User: What is the target, and where does the nanobody sit on it?

Target sequence: MPLDISSVPRPEWTPLAQEGCVNVKGKILLIQDNLTIALLRFEPGGMIPERSADYPTDVVCLEGGGFTGVGNEEGELSPGYKALWPADELHRLWTEDESMVALMIEHYTPGG

Starting nanobody: EVQLVESGGGLVQPGGSLRLSCAASGFTFSNYIMSWVRQAPGKGLEWIGRILRNGNTDYNPSLKSLVTISRDNSKNTLYLQMNSLRAEDTATYYCATSLSVLFPGHLIYWGQGTTVTVSS

A model of the two together, with the target as the first chain:
Amino acid sequence: MPLDISSVPRPEWTPLAQEGCVNVKGKILLIQDNLTIALLRFEPGGMIPERSADYPTDVVCLEGGGFTGVGNEEGELSPGYKALWPADELHRLWTEDESMVALMIEHYTPGG
Amino acid sequence: EVQLVESGGGLVQPGGSLRLSCAASGFTFSNYIMSWVRQAPGKGLEWIGRILRNGNTDYNPSLKSLVTISRDNSKNTLYLQMNSLRAEDTATYYCATSLSVLFPGHLIYWGQGTTVTVSS
Repeated sequence: MPLDISSVPRPEWTPLAQEGCVNVKGKILLIQDNLTIALLRFEPGGMIPERSADYPTDVVCLEGGGFTGVGNEEGELSPGYKALWPADELHRLWTEDESMVALMIEHYTPGG
Repeated sequence: EVQLVESGGGLVQPGGSLRLSCAASGFTFSNYIMSWVRQAPGKGLEWIGRILRNGNTDYNPSLKSLVTISRDNSKNTLYLQMNSLRAEDTATYYCATSLSVLFPGHLIYWGQGTTVTVSS
């Protein structure tokens, strides 16, 4: 198979449209039937409020720092660490005094 | 092949109501989040809302009182009920699919649209 190197779109940071999100922007890097890879950028005091999804999500802190929670448990998320949001569990993600850049990987069941 | 086909558009008087349908095929309908988007003549796309796989709905706050989205997974059909229509609701209405709860505006498959004209 020949090596295929191609360009990817350079999307702009856009505010998250999901209701209740504040001071957080997103940038999708890749969408496929089985996953989405995105970057999140939080200003201090940023928040993705508590919600669930019917698919698991990995959240990896790349820069800065913040906090995440699943159910009744919460913890700090620092560069080089990740959290798993299991399918169907309530989860949340926020910053306090720091900004944060995080990588988000949503893992879907393929359609069909 | 994935197909989304909207229907139910047409001419309606101000204050009237209309229900649009979107027939889906070529994919497992129940696995997708379904959305409605519209485009008024000469304007950009405006997101109306979506219905999640579990039936929960999210709406554009400016349209929330005027629209209701529903789905019938047994018929592979998405619906948009619109009430109290005004001339500014004149647009082409599209259904579309997505997967991400967090990114509602990232729509994967699109229909061809159905045109609604609100005029006396």

Expert: The target is a cupin from Chloroflexota, possibly one domain of the protein. Its site combines hydrophobic residues, including L16, I28, I31, I48 and M104, with acidic D33, D54 and E106. The nanobody engages it mostly through CDR3. Numbering is sequential along each chain, with no antibody scheme. The structures and the effect of each substitution are inferred from computer predictions, not measured.

User: Binder P104 rests on target A17, and binder H106 on target I28 and I31. What happens to binding if we go with P104Y+H106Y?

Expert: Predicted binding improves, and this becomes the running best. Y104 hydrogen-bonds to the target's A17 backbone and lies against A17 and Q18, while Y106 keeps both isoleucine contacts. Binder Y32 gains a hydrogen bond to target D33, and binder L102 reaches target Q18. The tyrosines may cover the surface more fully, though neither can be credited alone.

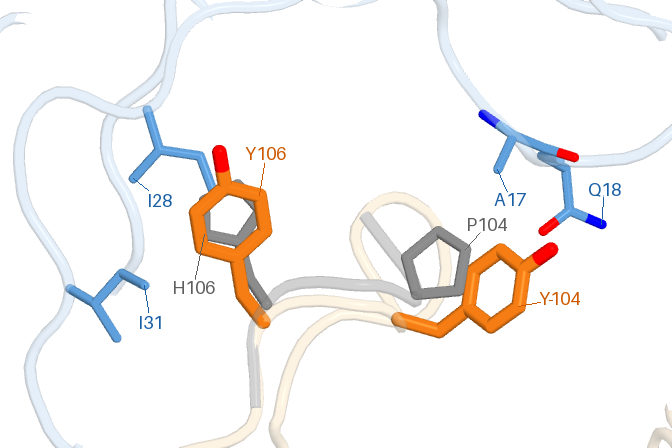
P104Y+H106Y near target A17, Q18, I28 and I31, with old side chains gray, new ones orange and target residues blue. Each close-up shows one of several predicted models, with close polar atoms joined by dashes; the description keeps to bonds found in a majority of the models.

User: Binder N31 grazes target P110 and G111; binder R53 salt-bridges to target D54 and touches Y55. Which way does N31H+R53Y shift affinity?

Expert: Sharply downward from the running best, by prediction, with no reliable bound arrangement. Losing the salt bridge is a plausible cause, but this round cannot separate the substitutions.

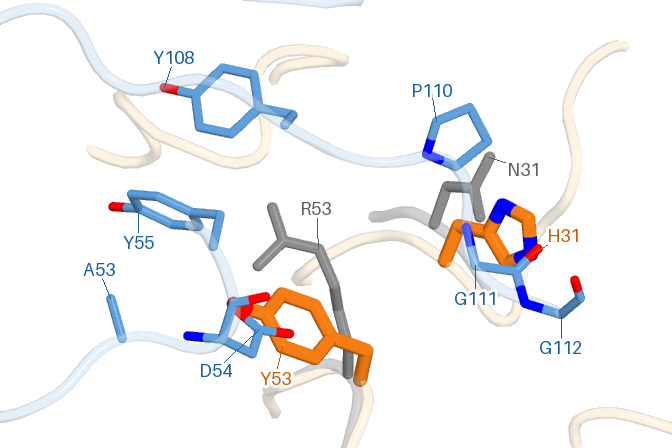
N31H+R53Y overlaid on the earlier pose, near target D54, Y55, P110 and G111.

User: In CDR1, N31 brushes target P110 and G111, and Y32 hydrogen-bonds to target D33. Is the effect of N31D+Y32F positive, negative, or null?

Expert: Negative, as modelled. D31 meets target P110 and bonds to the G111 backbone, and binder Y109 bonds to target D33. F32, lacking the hydroxyl, holds no steady contact, which may outweigh those gains.

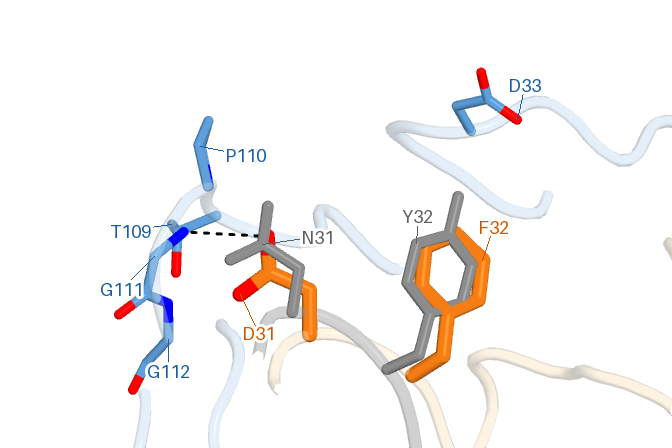
N31D+Y32F beside target D33, P110 and G111.

User: Binder S100 hydrogen-bonds to target E106, and binder Y106 covers target I28 and I31. Which direction does affinity move with S100I+Y106V?

Expert: Predicted affinity falls steeply, and the nanobody cannot be placed with confidence. Isoleucine cannot make serine's side-chain hydrogen bond, and valine has less reach than tyrosine; either could matter.

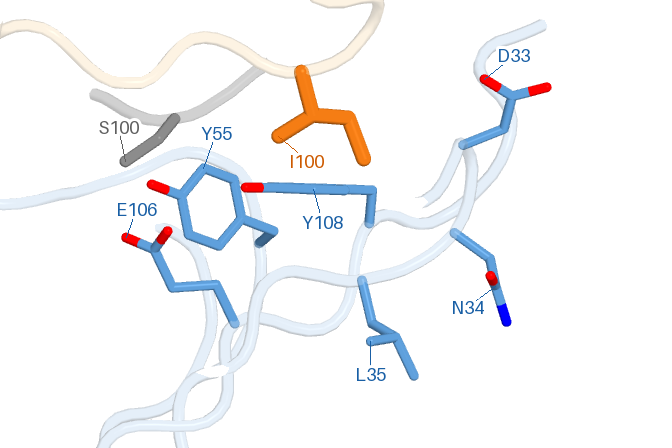
S100I overlaid on the earlier pose, near target Y55, E106 and Y108.

User: What happens with N31D alone, where the binder's asparagine skims target P110 and G111?

Expert: Binding is expected to weaken. D31 contacts target G111 and bonds to its backbone, but binder Y32 loses its bond to target D33. An added negative charge may sit poorly near this acidic region.

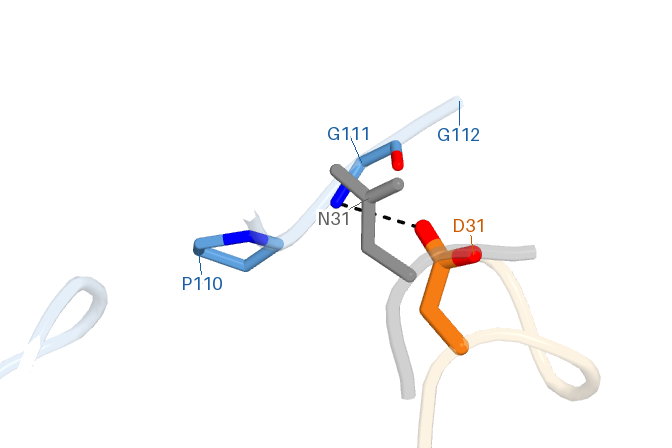
N31D beside target P110, G111 and G112.

User: Binder Y106 lies against target I28 and I31. Predict the direction in which Y106K shifts affinity.

Expert: Downward; computed affinity drops. K106 hardly reaches the isoleucines, and binder I108 loses contact with target I31. This hydrophobic patch probably suits a broad ring better than a flexible, charged chain.

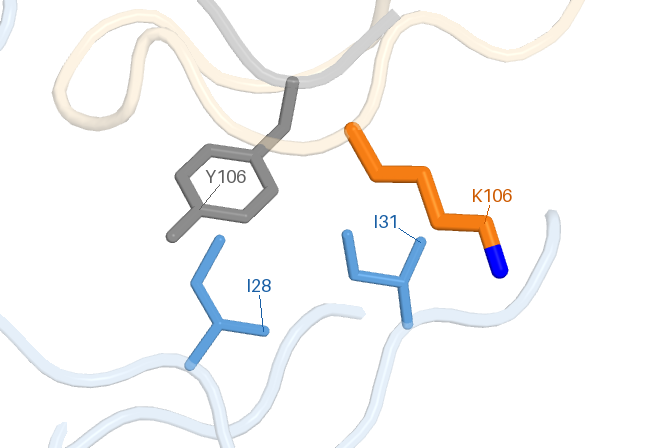
Y106K beside target I28 and I31.

User: Binder S30 has no stable contact, and N31 only grazes target P110 and G111. Is S30Y+N31I positive, negative, or null?

Expert: The predicted effect is negative. Both new side chains lean on target P110, and binder L102 gains a backbone-to-backbone hydrogen bond with target A17. These contacts do not explain the decline.

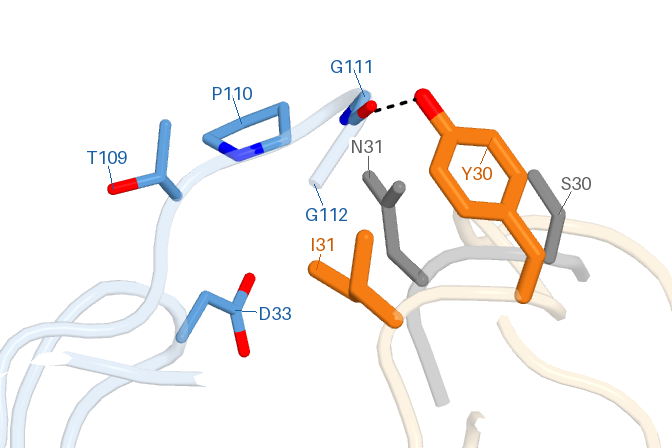
S30Y+N31I near target T109, P110 and G111.

User: Binder L102 nestles among target L16, Q18, I48 and M104, with binder Y106 on the isoleucine pair. Where does affinity move with L102I+Y106M?

Expert: Downward, in the prediction. I102 keeps target L16 and M104 and adds a backbone bond with A17, but loses Q18 and I48. M106 still touches both isoleucines. Branching nearer the backbone may fit the pocket around binder position 102 less well, though losing the ring could also contribute.

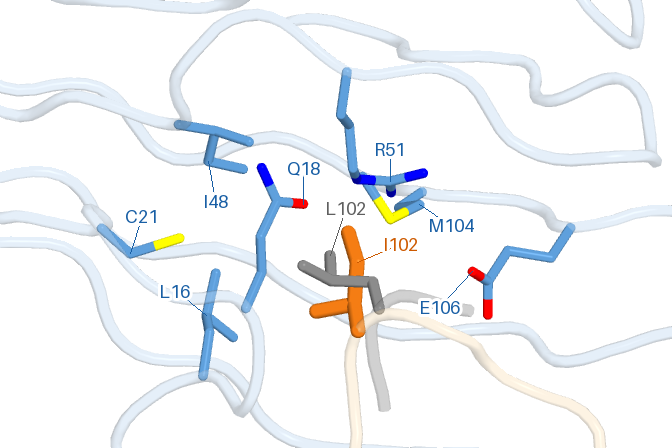
L102I among target L16, Q18, I48 and M104.

User: Binder R53 contacts target D54 and Y55, and binder S100 bonds to target E106. What happens if we go with R53N+S100M?

Expert: Modelled binding gets much weaker, and no trustworthy pose emerges. Two target carboxylates lose their side-chain partners, and either loss might be responsible.

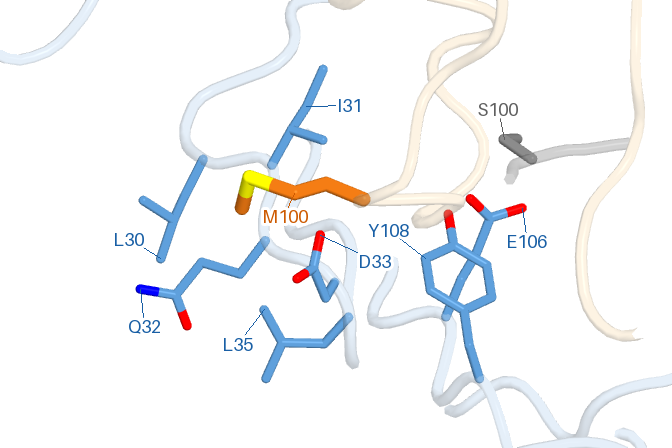
S100M overlaid on the earlier pose, near target D33, E106 and Y108.

User: Binder L99 touches target D33 and Y108, next to the bond from binder S100 to target E106. Which way does L99M+S100F shift affinity?

Expert: It is predicted to drop heavily, leaving the pose uncertain. Phenylalanine may be too bulky and nonpolar for serine's place, but the share due to L99M is unknown.

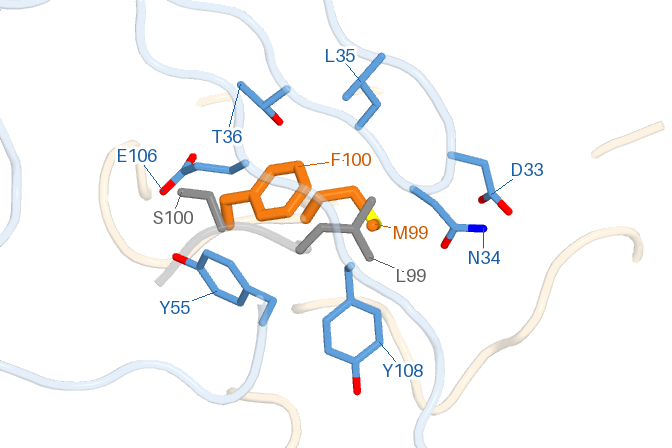
L99M+S100F near target D33, Y55, E106 and Y108.

User: With binder S100 bonded to target E106 and binder Y106 on target I28 and I31, is S100T+Y106F positive, negative, or null?

Expert: Negative, as computed. T100 keeps the bond and adds a backbone hydrogen bond to target Y108, and F106 retains both isoleucines. However, binder V101 loses target A53. The extra methyl may nudge the loop, or the missing tyrosine hydroxyl may matter.

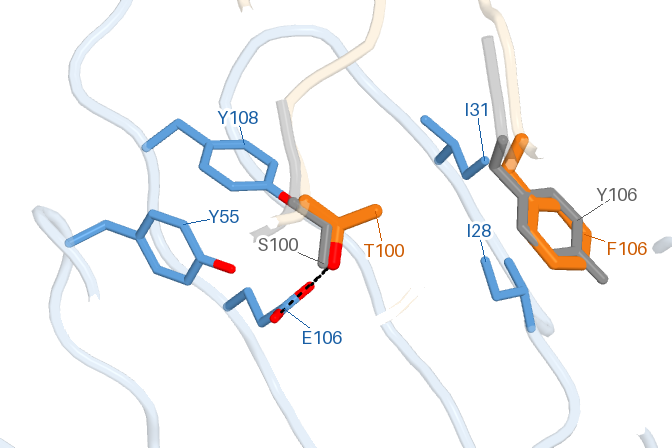
S100T+Y106F near target I28, I31, E106 and Y108.

User: In CDR2, R53 pairs with target D54 and rests on Y55. Which direction does affinity move with R53N alone?

Expert: Far downward in the prediction, with no dependable placement. Short, neutral asparagine cannot replace the salt bridge, which suggests that this charge pair anchors the interface.

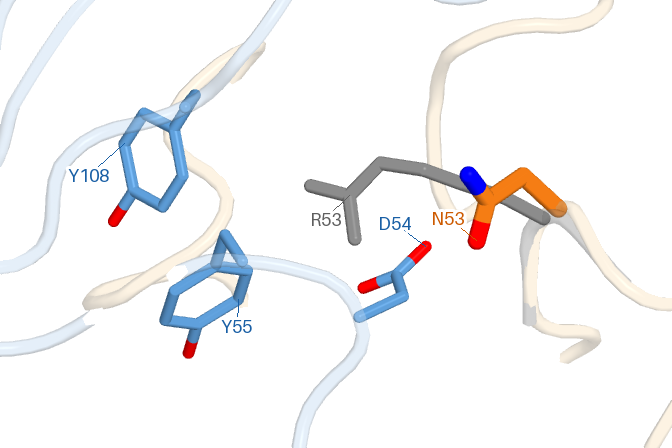
R53N overlaid on the earlier pose, near target D54, Y55 and Y108.

User: Binder R50, also in CDR2, only brushes target Q18 in the running best. What happens with R50P?

Expert: Nothing really; predicted binding is roughly unchanged, and the substitution is not kept. P50 makes no lasting contact, while binder S100 gains a backbone hydrogen bond to target Y108. This arginine apparently contributes little.

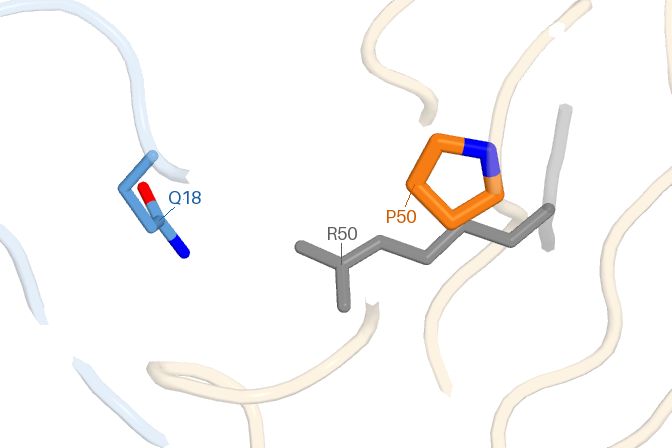
R50P beside target Q18.

User: Binder Y32 hydrogen-bonds to target D33. Predict the shift in affinity from Y32R.

Expert: Strongly downward for expected affinity, with no convincing bound pose. Arginine could in principle pair with aspartate, so the result suggests that shape and hydroxyl placement matter more here than opposite charge.

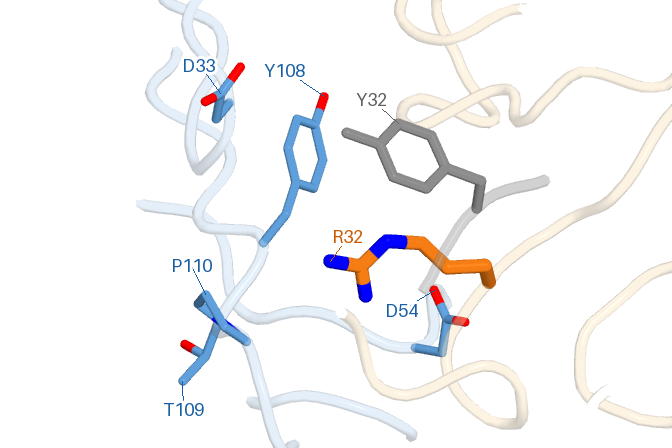
Y32R near target D33, D54, Y108 and P110.

User: S100M alone replaces the binder's hydrogen-bond partner for target E106. Is its effect positive, negative, or null?

Expert: Heavily negative, by prediction, and the complex has no reliable arrangement. Together with the other variants here, this suggests a need for a small hydroxyl-bearing side chain facing the carboxylate.

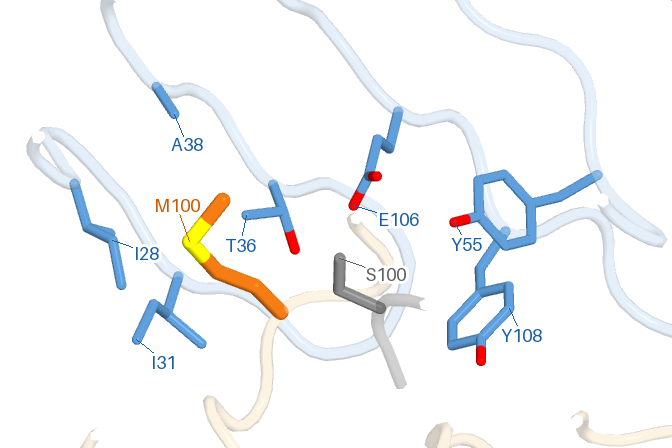
S100M near target Y55, E106 and Y108.

User: Binder G105, between the two new CDR3 tyrosines, makes no consistent contact with the target. Which direction does affinity move with G105D?

Expert: Predicted affinity moves far upward, and this becomes the running best. D105 forms a salt bridge with target R10 and rests against A17. Binder Y106 also reaches target P9, while binder L99 and I108 lose their contacts with target D33 and I31, respectively. The new charge pair probably outweighs those losses, and replacing glycine may also steady the loop.

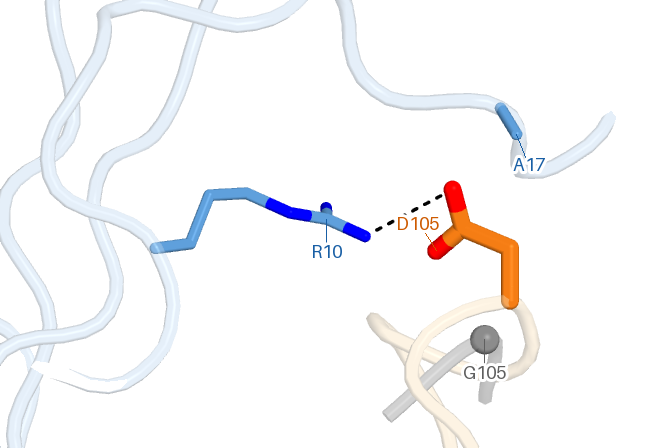
G105D beside target R10 and A17.

User: Which design ranks best overall, and what does this target want from a binder?

Expert: The best carries P104Y+G105D+H106Y. It is predicted to bind far better than the start, with moderate confidence in its modelled interface.

Final nanobody: EVQLVESGGGLVQPGGSLRLSCAASGFTFSNYIMSWVRQAPGKGLEWIGRILRNGNTDYNPSLKSLVTISRDNSKNTLYLQMNSLRAEDTATYYCATSLSVLFYDYLIYWGQGTTVTVSS

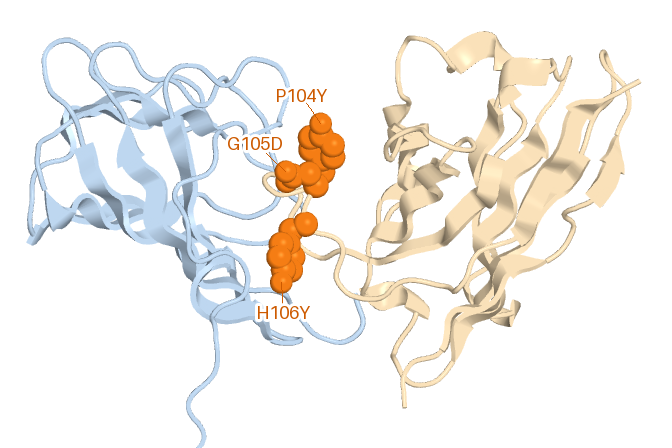
The whole final complex, with the target pale blue, the binder pale orange and the side chains of P104Y+G105D+H106Y as orange spheres.

The predictions favor a hydrophobic CDR3 core surrounded by well-placed polar partners. Binder V101 lies on target A53 and Y55, while binder L102 and F103 fill the patch formed by target L16, I28, A38, I48 and M104. Tyrosines at binder positions 104 and 106, favored as a pair, cover target A17, Q18, I28 and I31 and hydrogen-bond to the backbones of target A17 and P9.

Around that core, they favor binder arginine at 53 for target D54, aspartate at 105 for target R10, serine at 100 for target E106, and tyrosine at 32 for target D33. Binder position 50 appears to matter little.

They disfavor bulky nonpolar side chains at binder position 100, loss of the arginine at 53, arginine at 32, lysine at 106 and aspartate at 31. Extra contacts with target P110 and G111 bring no predicted gain in the CDR1 variants tried.